The target is a NifU-family protein of the SUF iron-sulfur assembly system from Candidatus Pelagibacteraceae, possibly a single domain of it: MSEIGIYQQTILEHSKNPLNFKSLKTCTHQANGNNPLCGDKVEIFTNIKNDINDEICFQGAGCAISIASASILTKVLNKKSVQDSKNILENFIKMVENKEFNFDLLNNEEKTLLMTFSELQKFPMRSKCATMSWSTFNAALNRDNYNTEAKV

The starting binder is a nanobody of 124 residues: QVQLQESGGGLVQAGGSLKLSCTASGLDDSIDALGWFRQIARKKREFVASINLIFKTTNYLDSVKGRFIISRDDAKNTLYLQMNSLKPEDTAVYYCAASRSFDDTDRPEVYDYWGQGTQVTVSS

The two are predicted to dock like this:
């Protein structure tokens, strides 16, 4: 299977069987996000203990890309510090927006998971599908329990 | 709005080739896949081939794999189906279709837009 075919398969796998797909009744940080252009919705829940993401969960509805992006977010940012999470999310968004980025804080598996979305640079609406959950996670870090609109 | 128009159908001898074209207008970023389907009278539309517009991956019905080639000219917004080594059982009306779905692109139910169809007849 070509490298590009692997990216598509990864998105489909994570959209059909998303990781950490649940809500938390109690959590330290939470935010809602939506993309008004395509109607995708996401809820991000995280328990931050000692500046570490102890648990990250999400619920959502939308296209395969938005669900897969949120699923991969929960895996990659799991047990990362808040500071490292902000670095990683900033660089993920830069990558999707075809800007200069680096993933120096990630191991090879994590880099490969995020690079899955690199082909979206040429597709602005699908780029926003991929970045919505990451922008929503950033909103959650600011202890904003409701973000009226996730940045895209 | 998405509008699709097929051309290139016709009568051909078994073993011959045809190239179908589908011109598309109004495609936007919401369209994730393009495909070809075929229909023999009063039967369900049968999947022939699809192409994912983001990843450029292709999928084919097993019976046409190696004989048919789906391709797209991005500059002309034109989808093609090169049909080689044609057999009488390939006789059908061929439809071009577009989907906002990233998944299950071998299913006609996920396609939102359809062309009018072009007849392909393969004689012995």
């Amino acid at each position: 299977m070509s490298e590009i075919g692997i990216y598509q398969q990864t998105i489909l796998e994570h959209s059909k069987n998303p990781l950490n797909f649940k809500s938390l009744k109690t959590c330290t940080h939470q935010a809602n996000g939506n993309n008004p252009l395509c109607g995708d919705k996401v809820e991000i829940f995280t328990n931050i203990k000692n500046d570490i993401n102890d648990e990250i969960c999400f619920q959502g509805a939308g296209c395969a890309i938005s669900i897969a992006s949120a699923s991969i977010l929960t895996k990659v940012l799991n047990k990362k510090s808040v500071q490292d999470s902000k670095n990683i999310l900033e660089n993920f968004i830069k990558m999707v927006e075809n800007k200069e980025f680096n993933f120096d804080l990630l191991n090879n598996e994590e880099k490969t998971l995020l690079m899955t979305f690199s082909e979206l640079q040429k597709f602005p609406m699908r780029s926003k599908c991929a970045t919505m959950s990451w922008s929503t996670f950033n909103a959650a870090l600011n202890r904003d329990n409701y973000n009226t609109e996730a940045k895209v | 709005q998405v509008q699709l128009q097929e051309s290139g159908g016709g009568l051909v001898q078994a073993g011959g080739s045809l190239k179908l074209s589908c011109t598309a207008s109004g495609l936007d970023d919401s369209i994730d896949a393009l495909g070809w389907f075929r229909q023999i009278a009063r039967k369900k539309r049968e999947f022939v081939a699809s192409i994912n517009l983001i990843f450029k991956t292709t999928n084919y019905l097993d019976s046409v794999k190696g004989r048919f080639i789906i391709s797209r000219d991005d500059a002309k917004n034109t989808l093609y189906l090169q049909m080689n080594s044609l057999k009488p059982e390939d006789t059908a009306v061929y439809y071009c279709a577009a989907s906002r779905s990233f998944d299950d692109t071998d299913r006609p139910e996920v396609y939102d837009y359809w062309g009018q169809g072009t007849q392909v007849t393969v004689s012995s």

The site is largely helical. The binder's CDR1 meets target M125 and R126, CDR2 spans the stretches from I4 to I11 and from E119 to F123, and CDR3 reaches Q8, I11, L12, K16 and A64. Numbering is sequential along each chain, with no antibody scheme applied.

Every structure and binding outcome here is a prediction, unsupported by affinity measurements. Each round mutates the parent, the best design so far.

## Round 1: D32, I54 and R107

D32->L removes a CDR1 salt bridge to target R126, I54->L reshapes a CDR2 side chain lying against E119, L120 and F123, and R107->K alters a CDR3 residue without lasting contact. This form of the binder is predicted to grip the target about as tightly, and the parent stays.

L32 rests against F123 and R126, L54 keeps the same partners, and K107 remains free. Binder D28, L53 and F102 gain contacts with M125, F123 and I65, respectively. The added packing may offset the lost salt bridge.

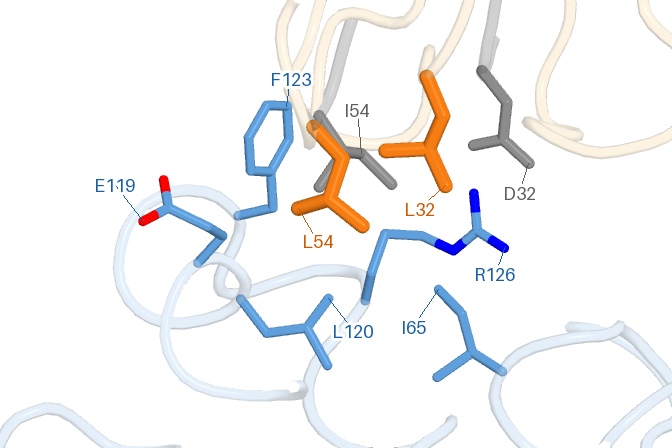
I54->L and D32->L near target E119, L120, F123 and R126, with old side chains gray, new ones orange and target residues blue. In every panel, a dashed line is a polar contact in that particular model; some don't hold up in repeat predictions, and the text doesn't count them.

## Round 2: I54 and D103

I54->L, beside target E119, L120 and F123, is paired with D103->E, which lengthens a CDR3 acid that touches L12 and forms a salt bridge with K16. The predicted binding call is a large loss.

The variant has no reliable placement on the target. Both mutations are conservative, and the contacts do not explain the result.

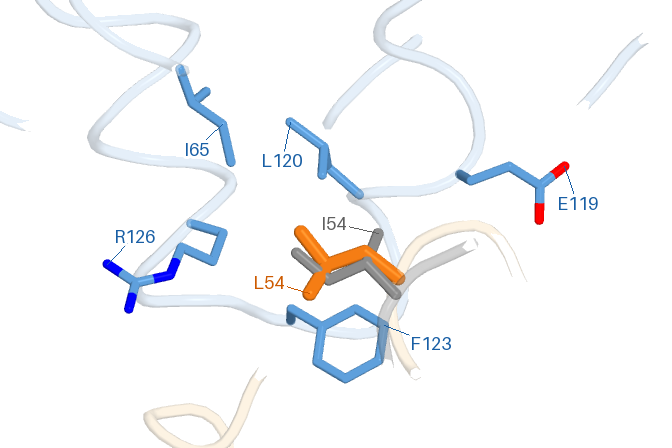
I54->L beside target E119, L120 and F123.

## Round 3: D29 and S30

D29->S shortens a CDR1 residue touching target M125, and S30->T adds a branch where the backbone hydrogen-bonds to R126. As a result, predicted affinity decreases sharply.

No dependable complex emerges. Either mutation could disturb the loop's fit around M125 and R126.

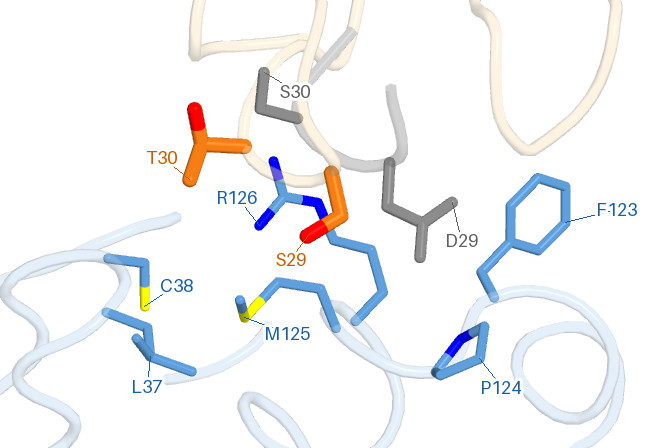
D29->S and S30->T near target F123, P124, M125 and R126.

## Round 4: D32, I54 and F102

D32->L again removes the salt bridge to target R126, and I54->L returns beside E119, L120 and F123. F102->M replaces a CDR3 ring touching Q8, I11, L12 and A64. This form is predicted to grip the target more tightly and becomes the parent.

M102 lies against I11, L12 and I65. The leucines make their round 1 contacts, and binder D28 and L53 again reach M125 and F123. Flexible methionine may suit this aliphatic patch better than a rigid ring, although the comparison with round 1 also differs at position 107.

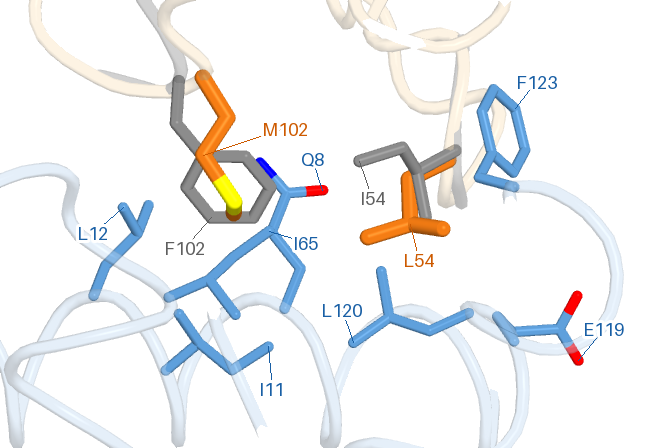
F102->M and I54->L among target I11, L12, I65, E119, L120 and F123.

## Round 5: S30 and L53

S30->W enlarges the residue whose backbone binds target R126, while L53->M changes a CDR2 contact with F123. The modelled binding call is a loss.

W30 keeps the backbone bond and touches C38, M125 and R126, M53 still meets F123, and binder D29 gains a backbone bond to R126. However, D28 leaves M125 and L32 leaves F123, suggesting that the new contacts come at the cost of CDR1's existing fit.

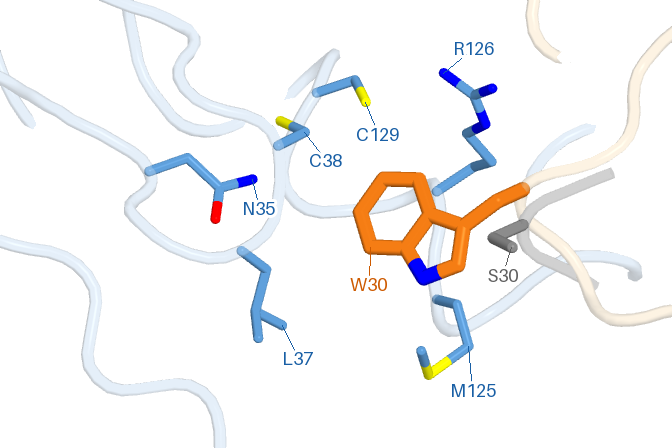
S30->W near target C38, M125 and R126.

## Round 6: S30 and M102

S30->N places an amide at the backbone link to target R126, and M102->L branches the side chain touching I11, L12 and I65. With these mutations, expected affinity falls steeply.

The binder finds no convincing position. The patch may need methionine's reach, but N30 could equally be responsible.

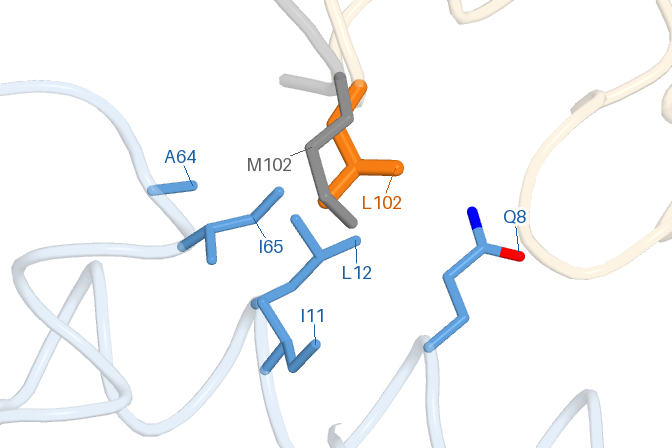
M102->L near target I11, L12 and I65.

## Round 7: R100 and D103

R100->K changes a CDR3 residue with a backbone hydrogen bond to target R126, and D103->P removes the acid that touches L12 and pairs with K16. This form is predicted to grip less tightly.

K100 preserves the bond. P103 touches L12 and A64 without a salt bridge, while binder M102 trades I65 for Q8. Proline may constrain the loop unfavorably, though its effect is not isolated.

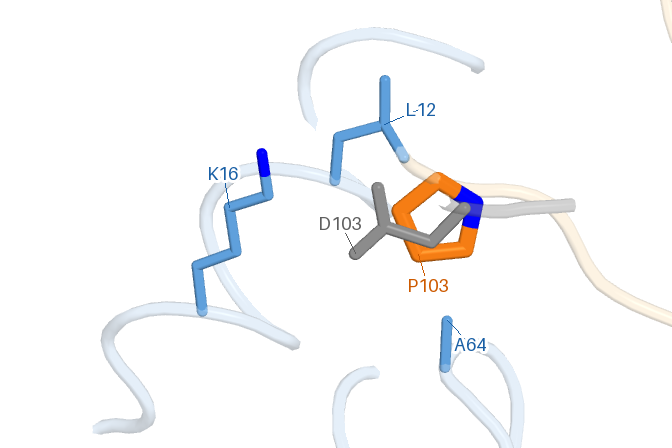
D103->P near target L12, K16 and A64.

## Round 8: D29, S30 and N52

D29->T replaces an acid that now touches target F123 and M125 and hydrogen-bonds to the M125 backbone. S30->F adds a ring at the link to R126, and N52->L alters a CDR2 residue that only grazes Q8. The computed binding call is a large loss.

The complex is too uncertain to assign contacts. Losing aspartate's hydrogen bond is one plausible cause.

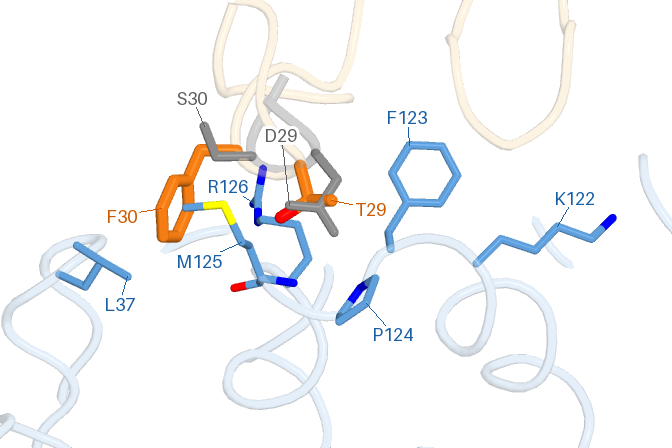
D29->T and S30->F overlaid on the parent's pose, near target F123, M125 and R126.

## Round 9: L32 and T57

L32->Q makes a contact with target F123 and R126 polar, and T57->H replaces a CDR2 residue that touches and hydrogen-bonds to Q8. Predicted affinity drops sharply as a result.

No trustworthy pose remains. Since the starting design accommodates polar aspartate at 32, suspicion leans toward the bulky histidine beside Q8.

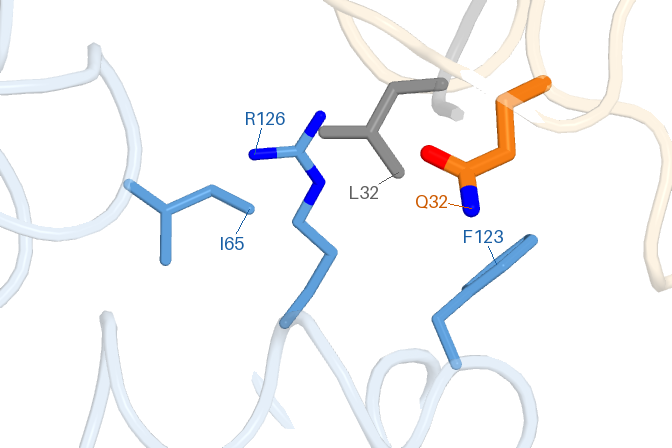
L32->Q near target I65, F123 and R126.

## Round 10: D29, L54 and D103

D29->L removes the hydrogen bond to target M125, L54->V shortens the contact with E119, L120 and F123, and D103->W puts a large ring in place of K16's partner. This form is expected to grip far less tightly.

Its placement is unresolved. Two polar interactions and some nonpolar bulk are given up together, so no single cause stands out.

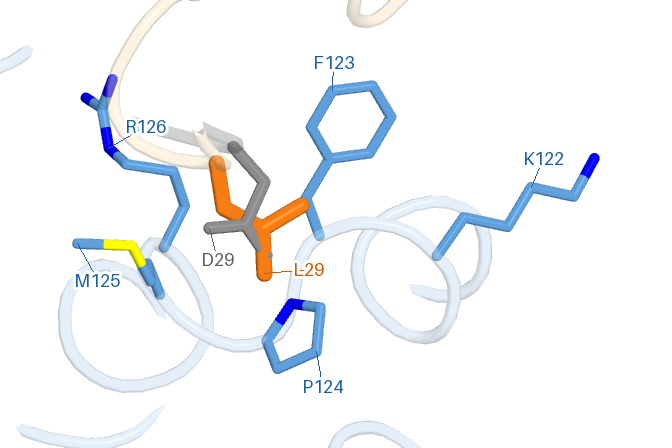
D29->L overlaid on the parent's pose, near target F123, P124 and M125.

## Round 11: D29 and D103

D29->N neutralizes the acid bonded to target M125, and D103->V removes the charge facing K16. The predicted binding call is a heavy loss.

Again there is no reliable pose. Asparagine resembles aspartate but is a weaker hydrogen-bond acceptor, which may matter here, as may valine's branching in CDR3.

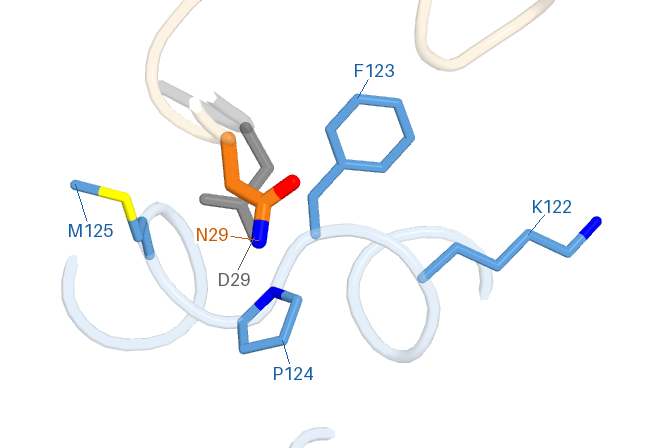
D29->N overlaid on the parent's pose, near target F123, P124 and M125.

## Round 12: S101 and D103

S101->A removes a CDR3 hydroxyl with no persistent contact, and D103->E lengthens the acid at target L12 and K16. As a result, predicted affinity increases, and both mutations enter the parent.

A101 makes no steady contact, while E103 touches only A64, so the K16 salt bridge appears dispensable. The contacts do not explain the gain. D103->E also features in round 2's loss, suggesting that the surrounding sequence matters.

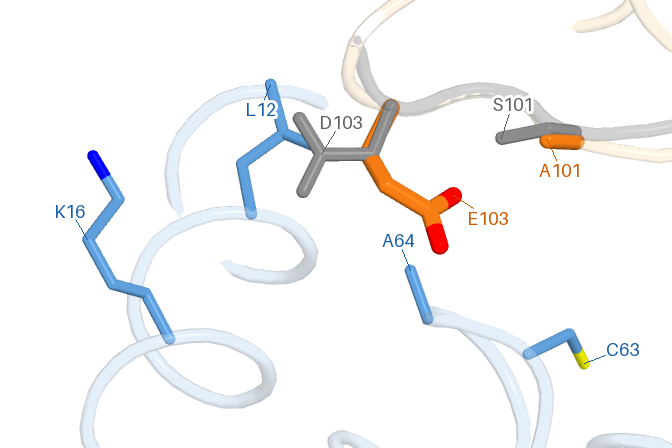
D103->E and S101->A near target L12, K16 and A64.

## Round 13: D29, M102 and E103

D29->E extends the acid that touches target F123, P124 and M125 and bonds to the M125 backbone. M102->S shrinks the contact with I11, L12 and I65, and E103->W adds bulk beside A64. This form is predicted to grip much less tightly.

No credible complex forms in the model. Serine probably leaves the nonpolar patch uncovered, and either companion could add to the loss.

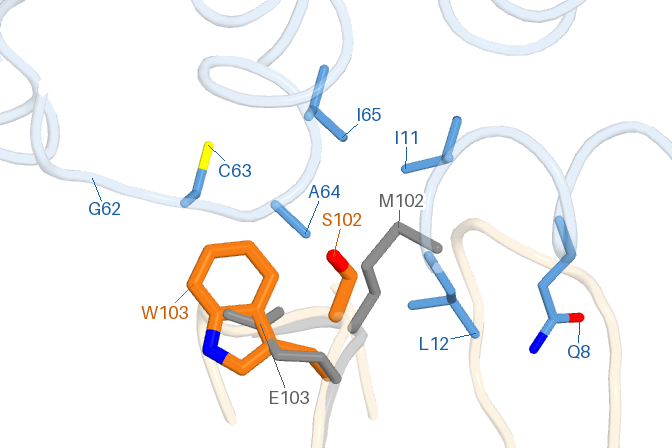
E103->W and M102->S overlaid on the parent's pose, near target I11, L12, A64 and I65.

## Round 14: D29 and F55

D29->L removes the bond to target M125, and F55->M replaces a CDR2 ring nestled among I4, Y7, Q8, I11 and E119. The modelled binding call is a large loss.

The binder cannot be placed with confidence. Methionine may fill the ring's space poorly, but every variant lacking D29 fares this badly.

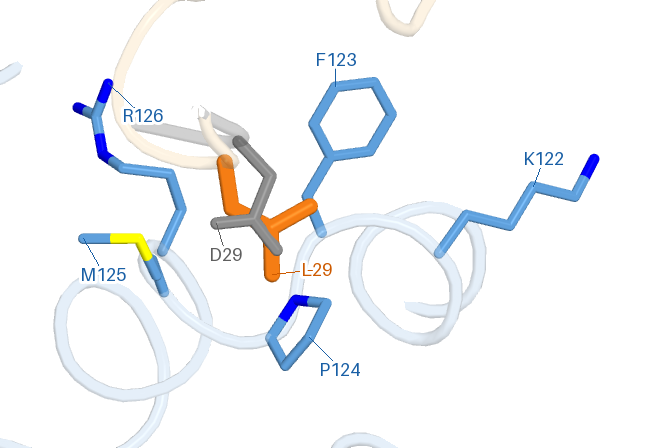
D29->L overlaid on the parent's pose, near target F123, P124 and M125.

## Round 15: A33 and N59

A33->T in CDR1 and N59->T in CDR2 change residues with no lasting target contact. With this pair, predicted affinity increases, and both are kept.

Neither threonine engages the target steadily. They may support the loops indirectly, but the contacts offer no explanation.

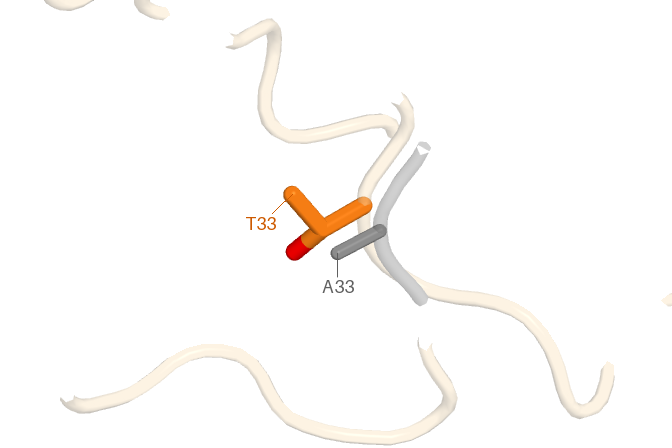
A33->T, with no target residue near enough to be drawn.

## The resulting design

The best design, from round 15, carries D32->L, A33->T, I54->L, N59->T, S101->A, F102->M and D103->E. It has a confidently modelled interface and is predicted to bind far better than the start.

Its sequence is: QVQLQESGGGLVQAGGSLKLSCTASGLDDSILTLGWFRQIARKKREFVASINLLFKTTTYLDSVKGRFIISRDDAKNTLYLQMNSLKPEDTAVYYCAASRAMEDTDRPEVYDYWGQGTQVTVSS

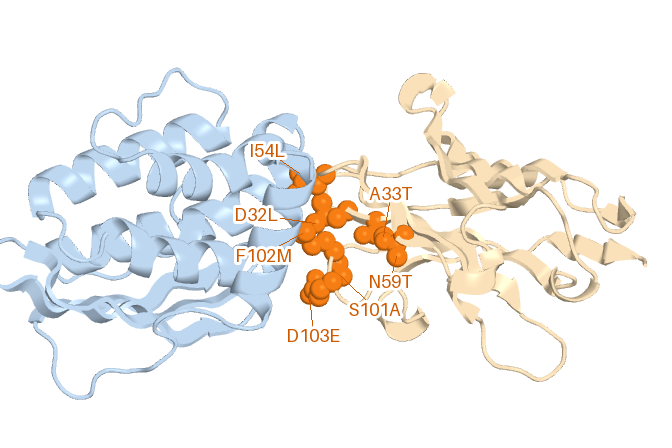
The whole final complex, with the target pale blue, the binder pale orange and side chains that differ from the start as orange spheres.

The predictions favor nonpolar coverage of two target patches. Binder L32, L53 and L54 surround F123, while aromatic F55 and flexible M102 cover the surface around I11, with M102 extending to L12 and I65. Hydrogen bonds complete the interface: D29 to the M125 backbone, compact T57 to Q8, and backbone bonds from S30 and R100 to R126. The starting salt bridges to R126 and K16 appear unnecessary.

The predictions disfavor replacing D29 or enlarging S30, as well as leucine or serine at 102 and proline, valine or tryptophan at 103. Because mutations always come in groups here, these cautions describe recurring or suspected liabilities, and none is established for a single residue.